Designing a minibinder against ribosomal protein bS16

Our target is bS16, a protein of the small ribosomal subunit, from the Microgenomates group. The site is a face made mostly of strands, bordered by loops and a bit of helix, where aromatic and aliphatic side chains lie among charged ones. Everything we say about structures and binding is computed, not measured.

Here is the target: MLKIKLAPHGKKGDIQYRIVVAEENSKITGRWIDHLGFYRPRTKELVVDESEVKRWISLGAQPTEKIRRLLKIH

And here is the starting binder, 74 residues long: HEEEEEEEEEREEYLREIRQLRYMMVQKIRRYRRRVREGGLSEEERRRLREFVINYLRDARREIRELLRRLEQQ

The predicted pose of the binder on its target:
Amino acid sequence: MLKIKLAPHGKKGDIQYRIVVAEENSKITGRWIDHLGFYRPRTKELVVDESEVKRWISLGAQPTEKIRRLLKIH
Amino acid sequence: HEEEEEEEEEREEYLREIRQLRYMMVQKIRRYRRRVREGGLSEEERRRLREFVINYLRDARREIRELLRRLEQQ
């Protein structure tokens, strides 16, 4: 099952996230099928292609609760 | 030997991430060009897509520079 999730990245004190589509059962950190954007909680900067997020959801990808809240998806 | 193997795996991970980010940068540009050529985008949709691509490329380049810096520390 494909998931749309936040993948943590960056240094201690400057945590950043990649917004990615990945297999739910993948155990390899940093391996993703698609990279949709970036999120920086420190600055609240959000870079994401919302149309591509919607396309992946229509193809069956499941956004996590964190993603739903971040992108305001219901 | 364990420290050497761990450093090798970390280096390989950084290289993989750089390749993936560069690949996705190319894909974002190609998708942008295709969607503009196909038409059917409202003025607002076209503006949002352009802004997304510009911001994505900026952030991806920043992450690639950081990964390269970490590789140099090894």

The binder lays two helices across the site. We make each mutant from the current lead, the best design so far, and compare it with that lead.

1. We begin with Q to D at position 20 and F to L at position 52. Q20, on the binder's first helix, rests against the target's W32; F52, on the second, covers target V47, V48 and D49. Here is the call: predicted binding is sharply down. No reliable pose emerges. Both shorter side chains may fall short of their partners, but we cannot divide the blame.

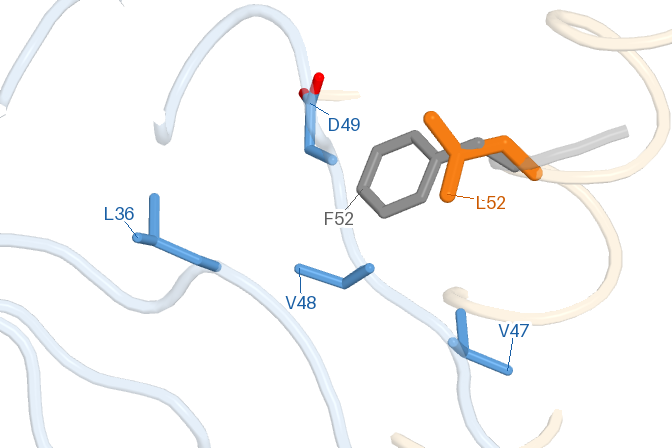
F to L at position 52, with the old side chain gray, the new one orange, and target L36, V47, V48 and D49 blue. Dashes in these pictures mark polar contacts in a single prediction; a bond that most other predictions lack is treated as absent in the text.

2. Next, on the second helix, come N to W at position 55 and E to L at position 63. N55 touches target V47, while E63 makes a salt bridge with target R18 and leans on F38. This pair: a much worse binder, by prediction. We get no trustworthy placement, so added bulk and lost charge both remain suspects.

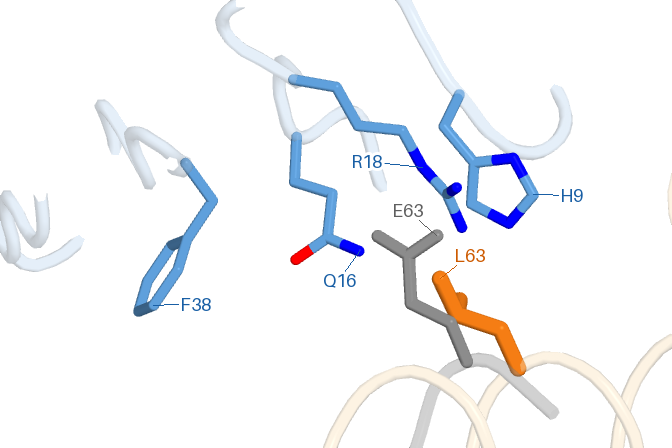
E to L at position 63, near target H9, Q16, R18 and F38.

3. The binder is changed by M to I at position 24, where the first helix meets target W32. What follows for modelled binding is severe impairment. Isoleucine still touches W32, and an arginine of the binder now lies near one of the target. That repulsion, or isoleucine's branched shape, may contribute, but the contacts hardly explain so large a loss.

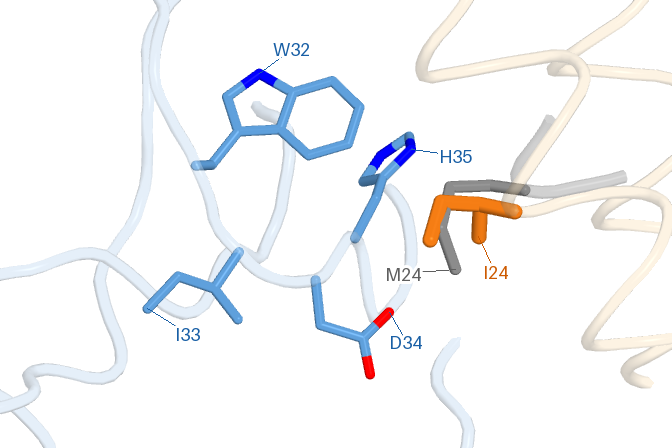
M to I at position 24, beside target W32, I33, D34 and H35.

4. Now take Y to K at position 56 with D to F at position 59, both on the second helix. Y56 hydrogen-bonds to target H35 and lies against H35, G37 and F38. D59 touches that same F38, close to the target's negative E45. The call: predicted binding is far down. The pose is too uncertain to read, and either mutation could be responsible.

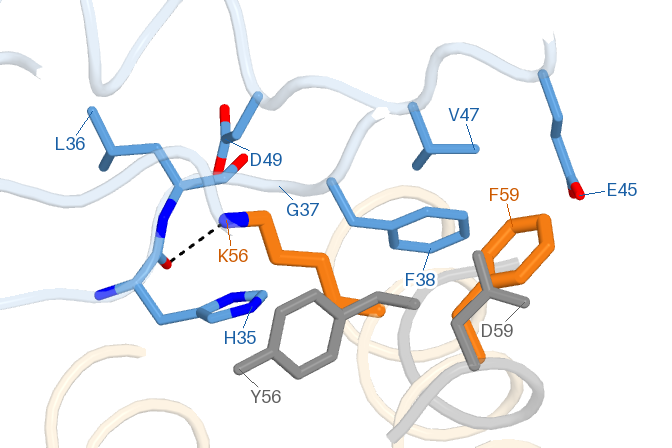
Y to K at position 56 and D to F at position 59, with target H35, G37, F38 and E45.

5. What about Y to A at position 56 alone, at that same contact with target H35, G37 and F38? This mutation: a far worse binder in the prediction, with no dependable pose. Alanine has neither ring nor hydroxyl, so we can infer that the tyrosine's packing, its hydrogen bond, or both help anchor the helix.

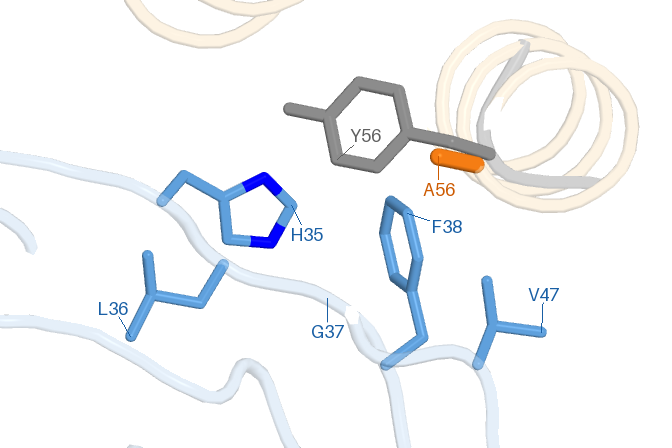
Y to A at position 56, laid onto the earlier design's pose, with target H35, G37 and F38.

6. We change the first helix by R to F at position 31. The arginine forms salt bridges with target D49 and E52. What follows is a steep fall in expected binding. The binder takes a different pose, with the new ring against target V47, V48 and D49. The positive charge probably helps hold the original arrangement.

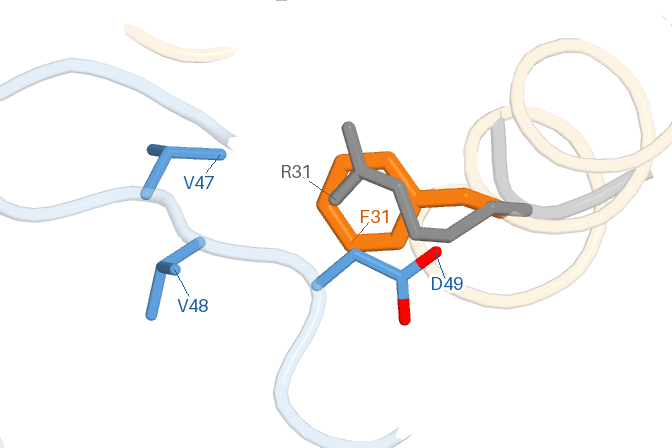
R to F at position 31, with the old binder laid onto the new pose by target V47, V48 and D49.

7. Consider R to Q at position 58, where the second helix has a salt bridge to target E45. Here is the call: computed binding is down, by a lot. Glutamine finds no lasting partner, which suggests that this spot needs arginine's charge or reach.

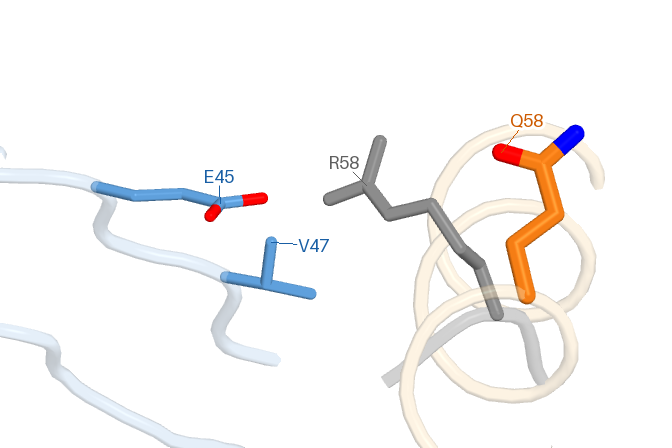
R to Q at position 58, near target E45 and V47.

8. We return to the glutamate that pairs with target R18 and touches F38. E to M at position 63: a worse predicted binder. Methionine packs against target H9 and F38, but cannot form the salt bridge, and binder R58 also loses its link to target E45. The new packing apparently does not repay those losses.

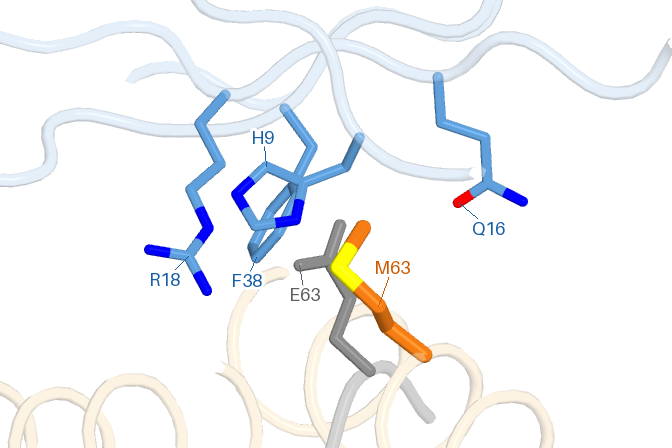
E to M at position 63, among target H9, Q16, R18 and F38.

9. The binder is changed by R to T at position 35 and D to W at position 59. R35, on the first helix, hydrogen-bonds to target S51; D59 sits on target F38. What follows for predicted binding is impairment. Threonine makes no stable contact, while tryptophan packs against target Q16, R18 and F38 and hydrogen-bonds to Q16. Despite some gains elsewhere, binder Y56 loses its hydrogen bond and its F38 contact, and binder R58 its salt bridge. The big ring may disturb its neighbours, though neither mutation is tested alone.

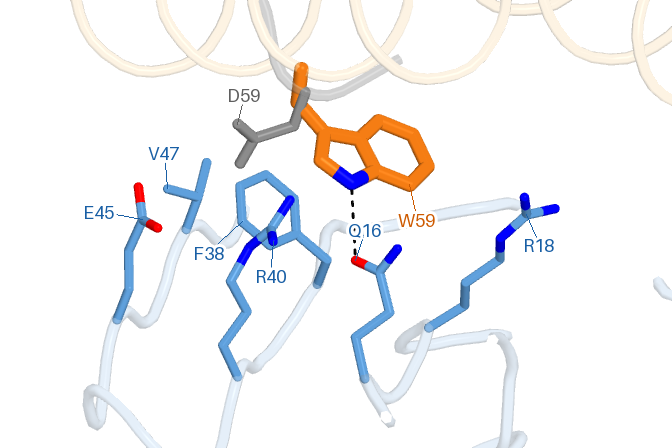
D to W at position 59, with target Q16, R18, F38 and E45.

10. Now we pair Q to E at position 20 with D to F at position 59, where the old residues touch target W32 and F38, respectively. The call: modelled binding is about flat. E20 stays on W32, and F59 meets target F38, R40 and E45. Binder L21 gains target R18 and F38, binder R31 trades target D49 and E52 for D34, and binder E63 loses its salt bridge. Gains and losses plausibly cancel.

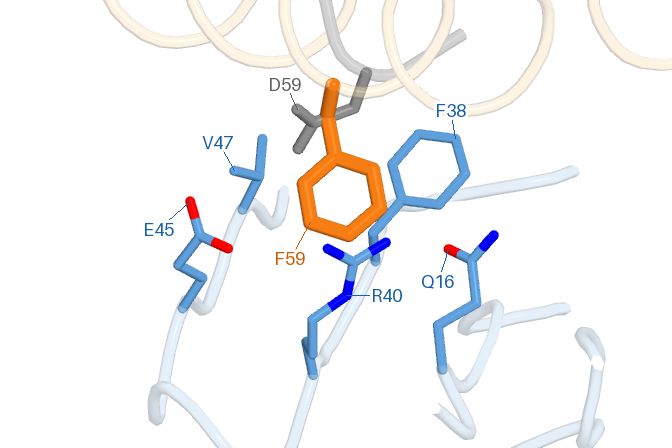
D to F at position 59, beside target F38, R40 and E45.

11. This mutant carries F to K at position 52 and D to Y at position 59. F52 covers target V47, V48 and D49, and D59 touches target F38. Together: little change in predicted binding. The pose shifts. K52 makes a salt bridge with target D49 and a hydrogen bond to S51, and Y59 lies against target H35 and F38. These contacts may offset the salt bridges that binder R31 loses. The starting design remains the current lead.

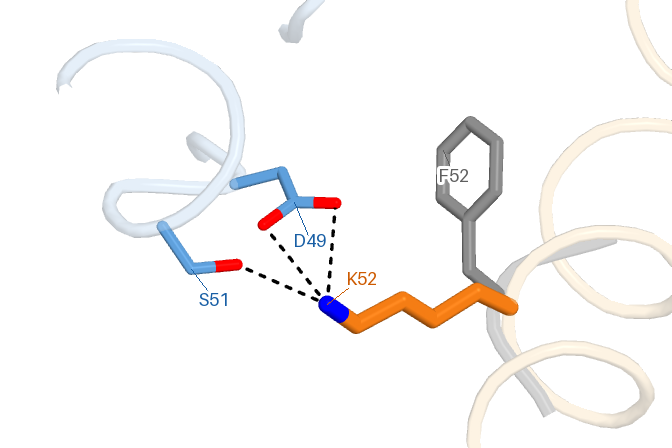
F to K at position 52, with the old binder laid onto the new pose by target D49 and S51.

12. We change the binder by Q to E at position 20 and D to V at position 59, again at the contacts with target W32 and F38. What follows for predicted binding is enhancement, and both mutations enter the current lead. E20 only grazes target R18 and W32, V59 rests on F38, and binder L21, R31 and E63 rearrange as in mutant 10. That mutant differs only at position 59, so valine outdoes phenylalanine here. It probably removes the repulsion with target E45 without adding awkward bulk. What E20 contributes is unresolved.

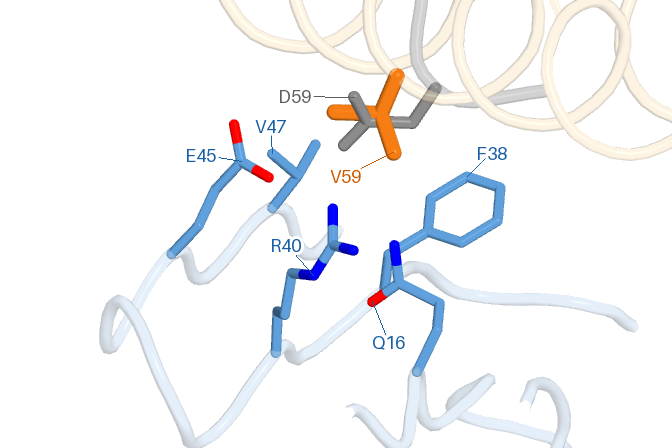
D to V at position 59, beside target F38, R40 and E45.

13. From this lead we try E to W at position 20 and A to M at position 60. E20 brushes target R18 and W32; A60, on the second helix, touches target F38. These mutations: a much poorer binder, as computed. W20 lies against W32, and M60 against target H35 and F38. Binder E63 regains its salt bridge but loses a hydrogen bond to target Q16, and binder L21 comes away from R18 and F38. Either larger residue may be wedging the surfaces apart.

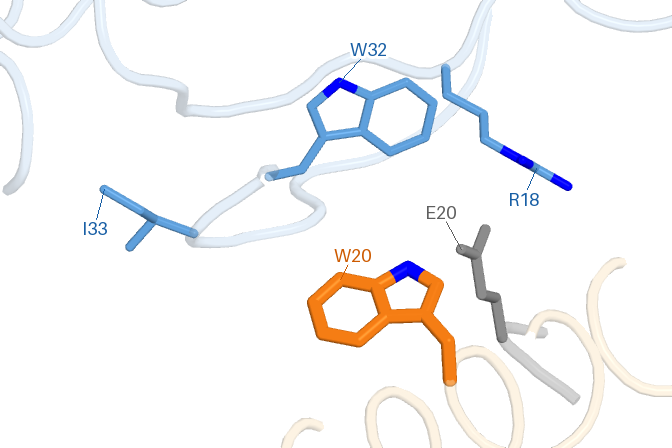
E to W at position 20, near target R18, W32 and I33.

14. The binder is changed by F to Y at position 52, the ring over target V47, V48 and D49. What follows is stronger predicted binding, and this mutant becomes the current lead. Tyrosine keeps the packing and adds a hydrogen bond to the backbone of target L36, a likely source of the gain. Elsewhere, binder E17 settles against target H9 and binder E20 hydrogen-bonds to target W32, while binder K28 loses its salt bridge to D34 and binder R35 its bond to S51.

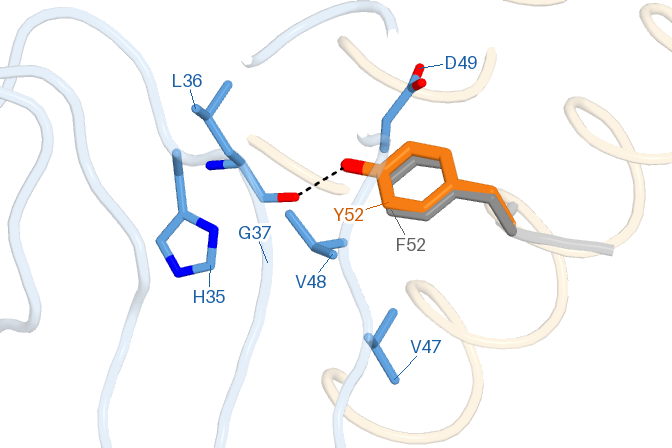
F to Y at position 52, with target L36, V47, V48 and D49.

15. In this new setting we revisit M to I at position 24, where methionine now touches target W32 and H35. Here is the call: expected binding is down. Isoleucine keeps both partners, but binder E17 stops packing against target H9. As in mutant 3, the local contacts explain little; a side chain branched near the backbone may suit this helix less well.

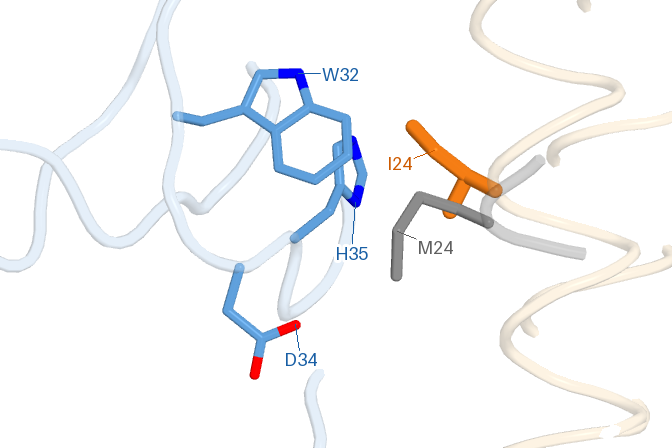
M to I at position 24, beside target W32, D34 and H35.

16. On the first helix, E17 packs against and hydrogen-bonds to target H9, and forms a salt bridge with target R18. E to D at position 17: essentially no change in predicted binding, so the current lead stands. Aspartate gives up the packing but keeps both polar interactions, suggesting that the acidic group matters more than the length.

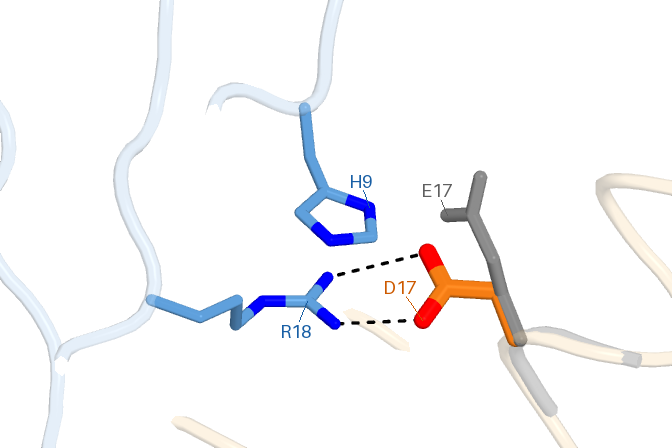
E to D at position 17, with target H9 and R18.

Our best design, then, is mutant 14, carrying Q to E at position 20, F to Y at position 52 and D to V at position 59. It is predicted to bind far better than the start, with a confidently modelled interface.

Here is its sequence: HEEEEEEEEEREEYLREIRELRYMMVQKIRRYRRRVREGGLSEEERRRLREYVINYLRVARREIRELLRRLEQQ

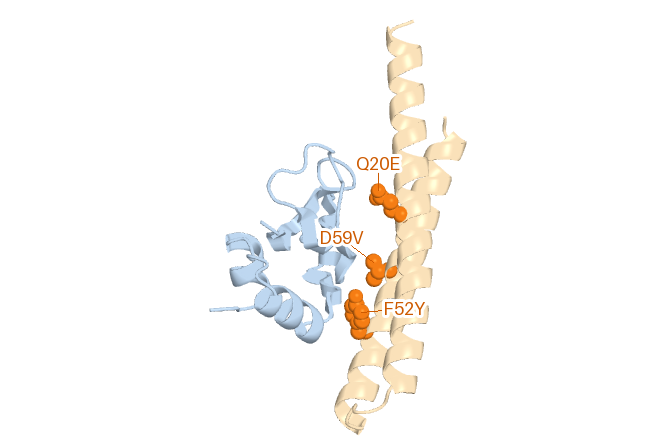
The whole final complex, with the target pale blue, the binder pale orange, and side chains that differ from the start as orange spheres.

So what does this target want? On the binder's second helix, the predictions favor tyrosines at positions 52 and 56, combining ring packing with hydrogen bonds to target L36 and H35. They favor compact, nonpolar valine at 59 against target F38, tested only alongside glutamate at 20. On the first helix they prefer flexible methionine at 24 against target W32 and H35, with leucine at 21 adding packing nearby.

Around that core, they favor arginines at binder positions 31 and 58, facing target D34 and E45, and either acid at 17, facing target H9 and R18. Glutamate at 63 is worth keeping too, though its partner ends up being target Q16.

They argue against stripping the ring from 56, neutralizing those arginines, putting isoleucine at 24, or enlarging 20 and 60 together. No mutant with an aromatic ring at 59 improves predicted binding, so judge each new contact along with what it may displace.